# Side-chain requirements of a minibinder against a PD(D/E)XK endonuclease domain

An exposed strand edge needs backbone hydrogen bonds, whereas a hydrophobic patch needs close-fitting nonpolar side chains. The site considered here, on a PD(D/E)XK endonuclease domain-containing protein from Alphaproteobacteria, presents both within a polar rim. None of the binders described has been made or assayed, and all structures and outcomes are computed.

Target sequence: MPTIRNARGSDLIVTNDDESVFFGVQSKGFSKRYAVPLGMDLASLRSEWWVITIQANSDNPTCYVLRLGEVRELATQDKNGGRWWLEPKMYDRDEFREAWDRIRNAQC

Starting minibinder, 93 residues: QDDFAALAYVLRPFAALQKEALGPDGRFLASAPSSATARYTDPDGRRHELVATREGDALVVREFDLDRPRRVARARAVLRRSRSSATFVLRLR

Computed backbone of the complex, before any changes:
């Protein structure tokens, strides 16, 4: 399969040393402030948390932390009922920017 | 140590590190370098270097504080591909 250089990502299970904490993260990295391709079916998206990183090749990347529900709610579909996208204007917001404490607070 | 404080430092540059080490199927590239690096500056202005090294079936991430006079490695994370899925397990230290 060919490598997708502009939309790199993995589905992560994050845990700690004593395995007292488990949560899923979808990590998406981009070199610039791009829209995130979400595919054809929002119901098939899985990870509880989404981390979107822009300027990923730079010395100071920016991460945005969203819940799955927020990704689905803020997504927009192509005009012809095709692919879903999360546009930068929807994820590049103060409430998501470097909001790692949202994940921490959810584990309480 | 607070495991979640480490998450930002691992995941912020992680996209660059995974781009260099992983193929489209999530396997480590046979031709990938034995290590990859990324740098970041934390909110306090301290500069850090993350070094990801391939060690067997894992990618081990160590952190160095660039503002310290001695290069002291701190183990931050181990990334390993699940045998049963395309999912990675990221164990924070």
């Amino acid at each position: 399969m060919p490598t997708i250089r502009n939309a790199r990502g993995s589905d992560l299970i994050v845990t700690n040393d004593d395995e007292s904490v488990f949560f899923g993260v979808q990590s998406k990295g981009f070199s610039k402030r791009y829209a995130v391709p979400l595919g054809m079916d929002l119901a098939s998206l899985r990870s509880e948390w989404w981390v979107i990183t822009i300027q990923a090749n730079s010395d100071n990347p920016t991460c945005y932390v969203l819940r799955l529900g927020e990704v689905r709610e803020l997504a927009t579909q192509d005009k012809n009922g095709g692919r879903w996208w999360l546009e930068p204007k929807m994820y590049d917001r103060d409430e998501f920017r470097e909001a790692w404490d949202r994940i921490r607070n959810a584990q309480c | 140590q607070d495991d979640f404080a480490a998450l930002a430092y691992v995941l912020r540059p992680f996209a660059a590190l995974q781009k260099e080490a992983l193929g489209p199927d999530g396997r480590f590239l046979a031709s990938a370098p034995s290590s990859a690096t990324a740098r970041y500056t934390d909110p306090d202005g301290r500069r850090h270097e993350l070094v990801a090294t391939r060690e067997g079936d894992a990618l081990v991430v160590r952190e160095f504080d660039l503002d310290r006079p001695r290069r002291v490695a701190r183990a931050r994370a181990v990334l390993r591909r699940s045998r049963s899925s395309a999912t990675f397990v990221l164990r924070l230290r």

The binder lays its first helix across target Leu12, Phe23 and Trp100, and pairs its C-terminal strands with target Asp11 to Thr15. Each mutant is built from, and compared with, the reference, meaning the best design so far. All substitutions are in the binder.

## Leu90 to Ser

Replacing Leu90 with Ser is predicted to be damaging. In the reference, this strand residue forms backbone hydrogen bonds with target Ile13 and Thr15 and rests its side chain on Val14. The mutant cannot be placed reliably, so any explanation is tentative, but serine offers little nonpolar surface to shelter the paired strands.

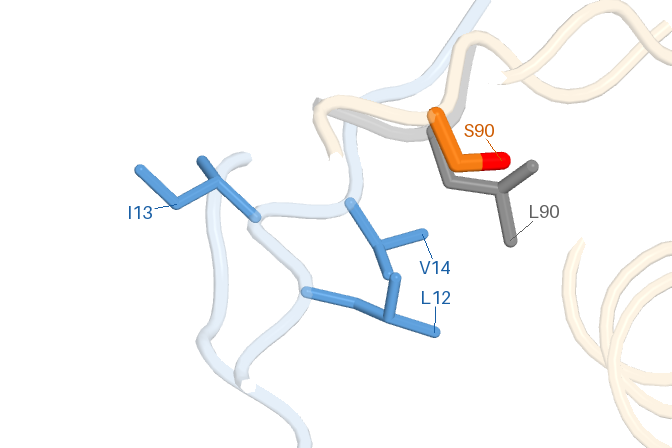
Leu90 to Ser beside target Leu12, Ile13 and Val14, with the old side chain gray, the new one orange and target residues blue. In every panel, a dashed line is a polar contact in that particular model; the discussion ignores those that don't recur across predictions.

## Ala8 to Pro

Changing Ala8 to Pro is predicted to stabilize the complex, and the mutant becomes the reference. Both residues lie against target Trp100, while binder Arg12 loses a hydrogen bond to the backbone of target Pro61. Proline may stiffen the beginning of the helix and fit its ring against the indole.

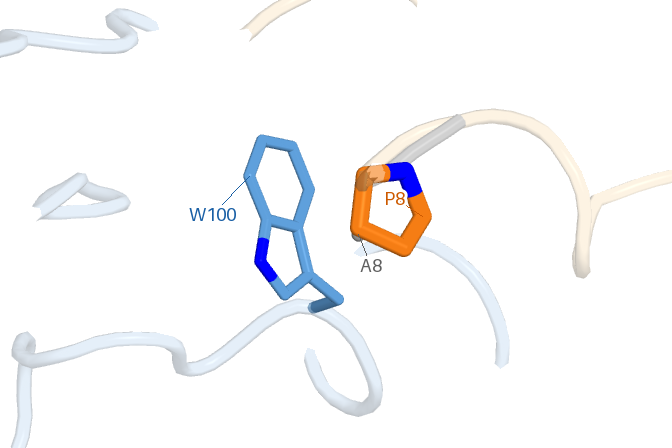
Ala8 to Pro beside target Trp100.

## Glu20 to Gly and Leu92 to Pro

With Glu20 to Gly and Leu92 to Pro, predicted binding is weaker. The helix loses the hydrogen bond from Glu20 to target Asn57, position 92 leaves target Val14 and Thr15, and the binder shifts. Proline lacks an amide hydrogen and plausibly disrupts strand pairing, although glycine could also loosen the helix.

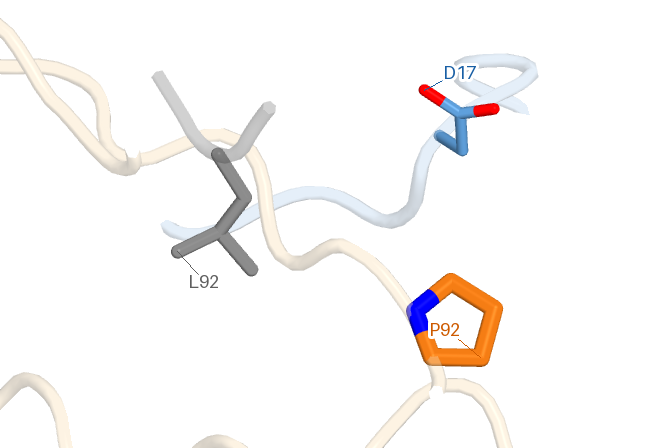
Leu92 to Pro near target Asp17, with the old binder superimposed on the new pose.

## Asp2 to His, Asp3 to Gln and Gln18 to Asn

Together, Asp2 to His, Asp3 to Gln and Gln18 to Asn are predicted to destabilize the complex. In the N-terminal loop, position 2 loses its salt bridge to target Arg104 and position 3 its hydrogen bond to target Asn16. The shorter Asn18 bonds to target Ser10 instead of Ser27. Any of these polar changes could be responsible.

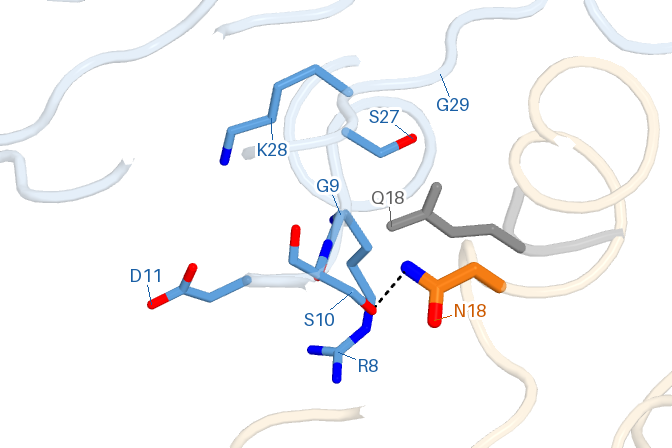
Gln18 to Asn among target residues including Ser10 and Ser27.

## Ala16 to Phe

Ala16 to Phe is predicted to be tolerated, without a gain, so the reference stands. Contact at this helix position moves from target Ala56 to Asn57, suggesting room for a ring but no hydrophobic pocket to reward it.

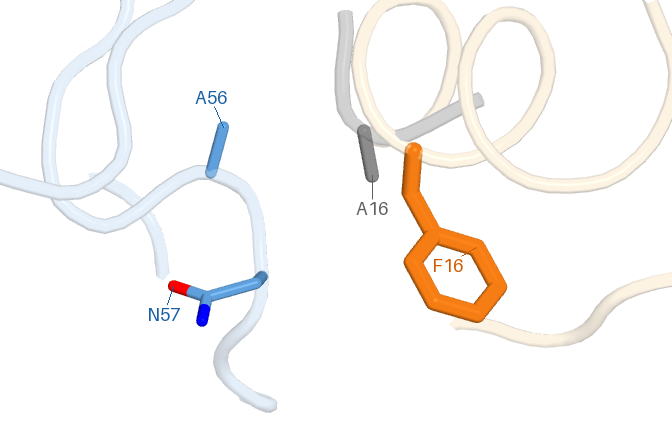
Ala16 to Phe beside target Ala56 and Asn57.

## Asp2 to Gln, Asp3 to Gln and Pro8 to Ser

Predicted binding weakens when Asp2 and Asp3 both become Gln and Pro8 becomes Ser. The loop again loses its bonds to target Arg104 and Asn16. Ser8 still meets target Trp100, but presumably lacks the rigidity and nonpolar fit of proline.

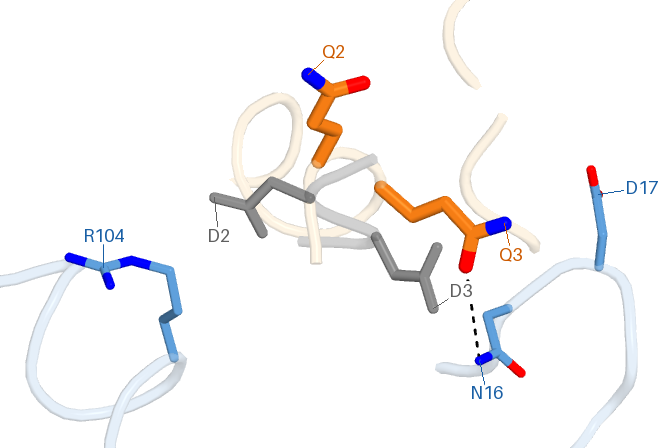
Asp2 to Gln and Asp3 to Gln with target Asn16, Asp17 and Arg104.

## Phe14 to Met and Lys19 to Phe

Combining Phe14 to Met with Lys19 to Phe is predicted to be damaging. Within the helix, Met14 keeps target Leu12 but loses Ser27. Lys19 touches target Phe30 and Ser31, whereas Phe19 spreads over target Asn6, Arg8, Gly29, Phe30 and Ala56. This broader, partly polar surface may not repay the loss of the ring at position 14.

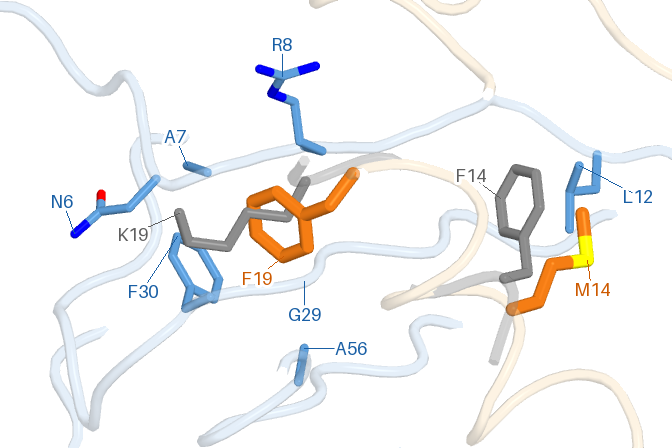
Phe14 to Met and Lys19 to Phe with target residues including Arg8, Leu12 and Phe30.

## Asp2 to Trp, Ala16 to Phe and Glu20 to Leu

The mutant carrying Asp2 to Trp, Ala16 to Phe and Glu20 to Leu has weaker predicted binding. Trp2 trades the salt bridge for the target patch around Val14, Val21 and Phe23, apparently displacing binder Phe4 from target Val21. Leu20 cannot keep the hydrogen bond to target Asn57. Since Phe16 alone is tolerated, the other substitutions are likelier causes.

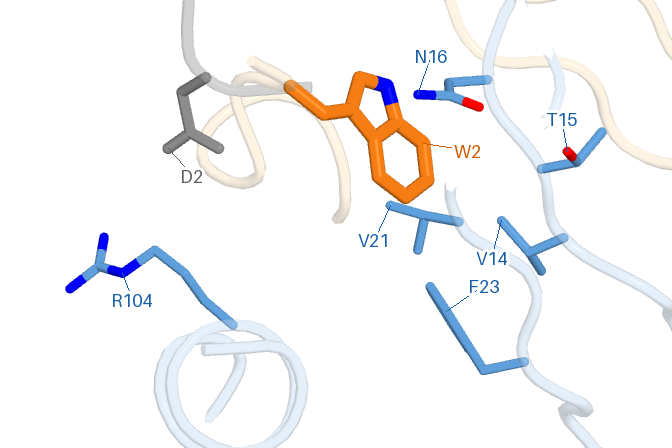
Asp2 to Trp with target residues including Val21, Phe23 and Arg104.

## Phe14 to Asp

Phe14 to Asp is predicted to destabilize the complex. The ring covers target Leu12 and Ser27, whereas aspartate only grazes Ser27. A short, charged side chain probably leaves the leucine without a nonpolar partner.

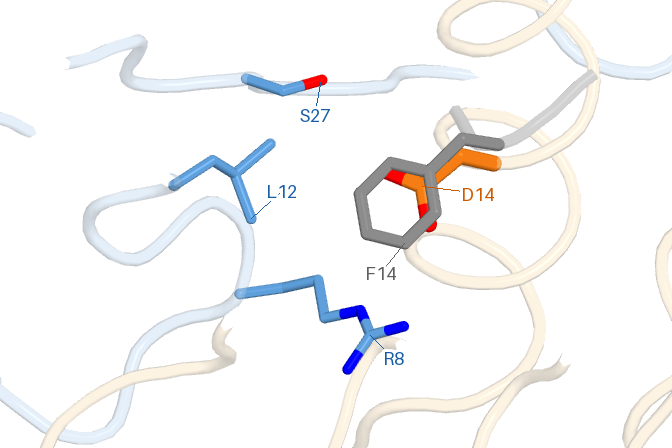
Phe14 to Asp near target Arg8, Leu12 and Ser27.

## Pro8 to Ala and Phe14 to Tyr

Returning Pro8 to Ala while changing Phe14 to Tyr weakens predicted binding. Position 8 retains target Trp100 and position 14 retains target Leu12 and Ser27, so the contacts offer little explanation. The result is consistent with giving up the earlier benefit of proline.

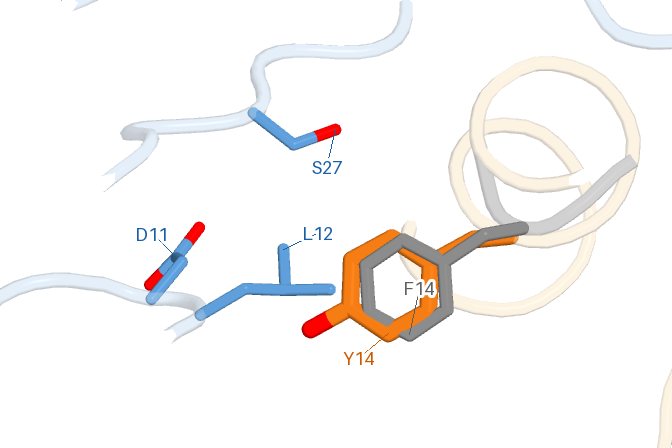
Phe14 to Tyr beside target Asp11, Leu12 and Ser27.

## Pro8 to Met, Leu11 to Met and Arg12 to Thr

The helix substitutions Pro8 to Met, Leu11 to Met and Arg12 to Thr are predicted to be damaging. Both methionines keep contact with target Trp100, and Met11 additionally reaches target Leu12, Val25 and Ser27. Thr12, however, loses target Cys63 and the salt bridge to Glu98. Removing that charge, or the proline, may outweigh the added packing.

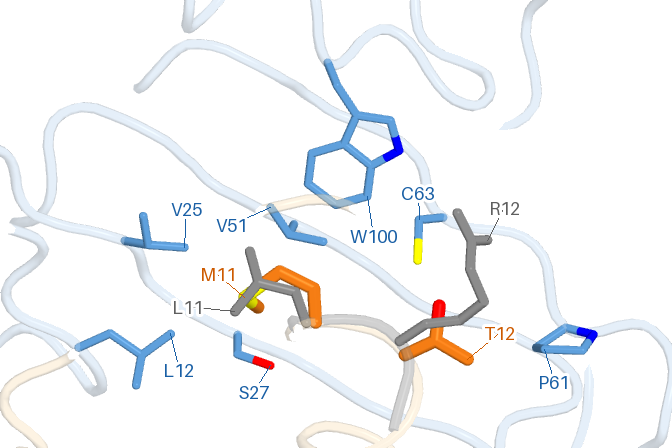
Leu11 to Met and Arg12 to Thr with target residues including Val51, Pro61 and Trp100.

## Leu11 to Val, Lys19 to Asn and Arg83 to Gly

Leu11 to Val, Lys19 to Asn and Arg83 to Gly are jointly predicted to be advantageous, and all enter the reference. The smaller Val11 preserves contact with target Val51 and Trp100. Asn19 stays against target Phe30 and adds a hydrogen bond to Asn57, while strand position 83 has no lasting contact in either form. Binder Arg39 also gains a salt bridge to target Asp59. The new polar pairings may help, but no substitution is isolated.

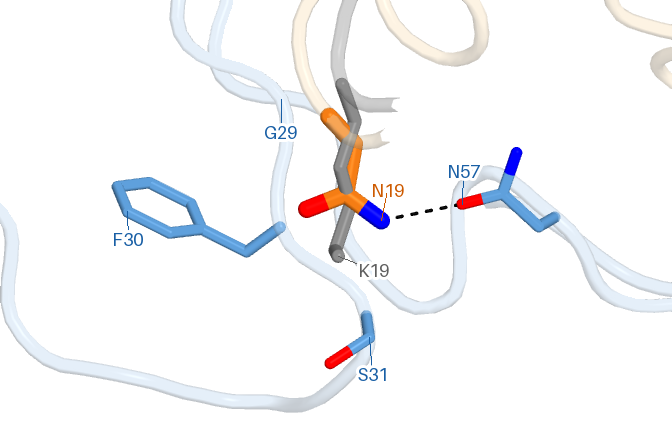
Lys19 to Asn with target Gly29, Phe30, Ser31 and Asn57.

## Pro13 to Ala and Ala32 to Pro

Predicted binding is weaker with Pro13 to Ala in the helix and Ala32 to Pro in a loop. Neither position steadily touches the target before or after. Binder Leu7 loses target Val14, which hints at an indirect effect on the binder's shape.

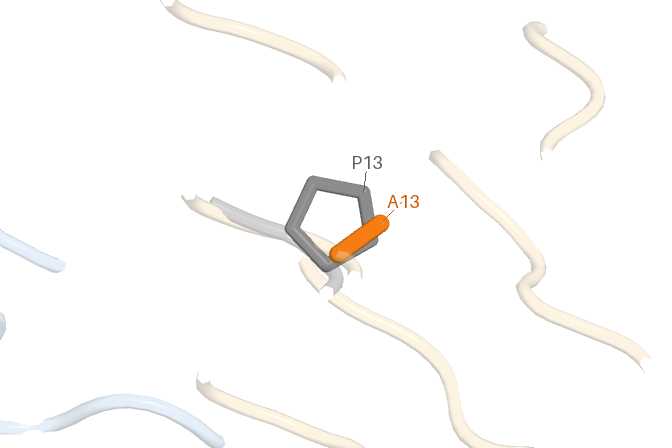
Pro13 to Ala, with no target residue near enough to draw.

## Asp2 to Phe, Phe4 to Asp and Phe14 to Gln

Asp2 to Phe, Phe4 to Asp and Phe14 to Gln are predicted to be severely damaging in combination. Phe4 lies among target Val21, Phe23, Ile103, Arg104 and Gln107, of which Asp4 retains only Arg104. Gln14 hydrogen-bonds to target Ser10 and Ser27 but abandons Leu12. Asp2 has no steady partner in this reference, and Phe2 gains target Val14, Asn16 and Phe23, seemingly too little to replace two aromatic anchors.

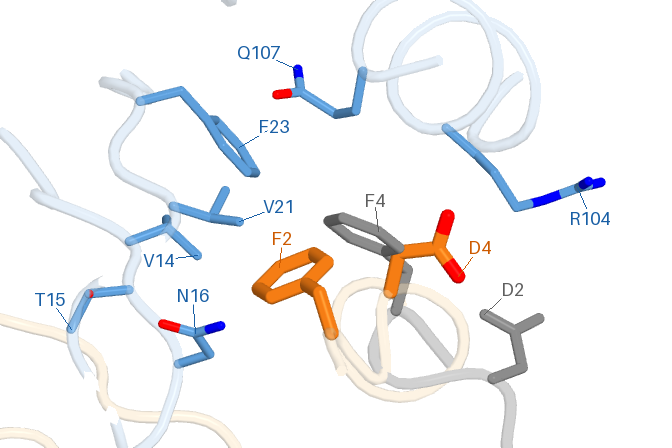
Phe4 to Asp and Asp2 to Phe with target residues including Val21, Phe23 and Arg104.

## Phe14 to Tyr

Alone, Phe14 to Tyr is predicted to be tolerated, leaving the reference unchanged. Either ring contacts target Asp11, Leu12 and Ser27. This suggests that the ring is what matters, and that the earlier Tyr14 mutant suffers mainly from losing Pro8.

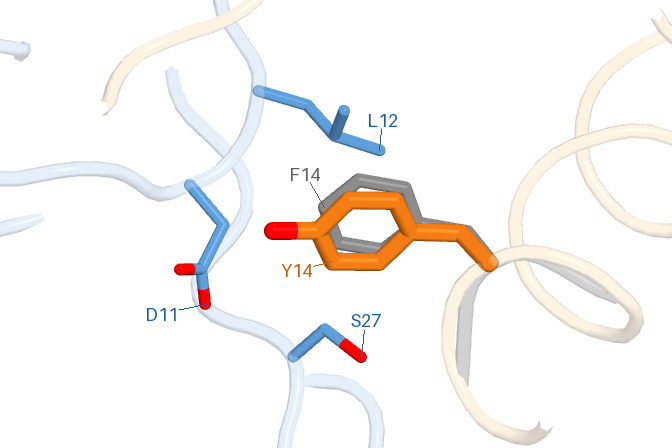
Phe14 to Tyr with target Asp11, Leu12 and Ser27.

## Arg12 to Leu, Phe14 to Tyr and Leu90 to His

With Arg12 to Leu, Phe14 to Tyr and Leu90 to His, predicted binding is far weaker. Leu12 of the binder touches target Pro61 and Cys63 but cannot pair with Glu98. His90 keeps its backbone bonds yet loses target Val14, and Tyr14 retains only target Leu12. As tyrosine alone is tolerated, the lost charge and strand packing are the more probable causes.

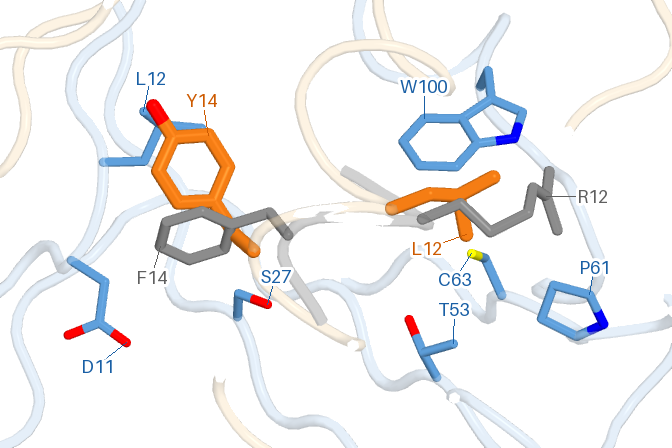
Arg12 to Leu and Phe14 to Tyr with target residues including Leu12, Pro61 and Cys63.

## Ala21 to Met and Ala86 to Ser

Ala21 to Met with Ala86 to Ser is predicted to stabilize the complex, and both are retained. Helix position 21 has no steady target contact in either form, and strand position 86 loses a marginal one with target Asp11. Elsewhere, binder Phe4 exchanges target Arg104 for Val14, Thr15 and Asn16. The substituted residues' own contacts do not explain the gain.

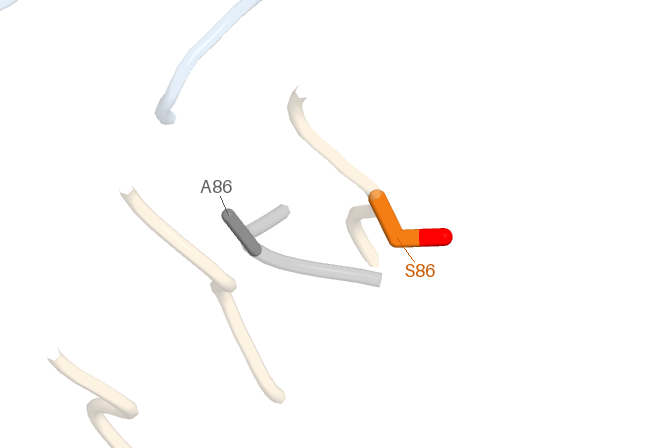
Ala86 to Ser, with no target residue close enough to show.

## The resulting design and the demands of the site

The best design carries Pro8, Val11, Asn19, Met21, Gly83 and Ser86, and its predicted binding is far stronger than that of the starting binder.

Final sequence: QDDFAALPYVVRPFAALQNEMLGPDGRFLASAPSSATARYTDPDGRRHELVATREGDALVVREFDLDRPRRVARARAVLRRSGSSSTFVLRLR

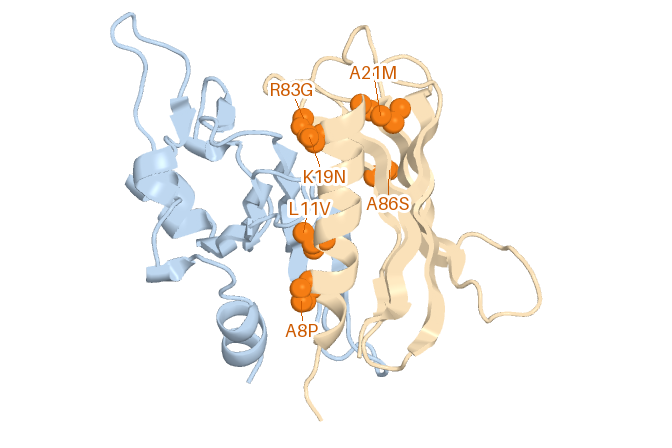
The whole final complex, with the target pale blue, the binder pale orange and side chains that differ from the start as orange spheres.

The predictions favor a nonpolar core, with binder Phe4 on target Val21 and Phe23, binder Leu7, Pro8 and Val11 around target Trp100, and Phe or Tyr at position 14 over target Leu12. Along the strand edge, they favor leucines at binder positions 90 and 92, combining backbone pairing to target Ile13 and Thr15 with hydrophobic cover. At the rim, the preferred design pairs Arg12 with target Glu98, Gln18 with target Ser27 and Asn19 with target Asn57.

The predictions disfavor Asp at position 14 and Ser at position 90. Less certainly, because the evidence comes from combined substitutions, they argue against a charge at position 4, proline at position 92, and exchanging polar rim partners for hydrophobic bulk merely to touch more of the target.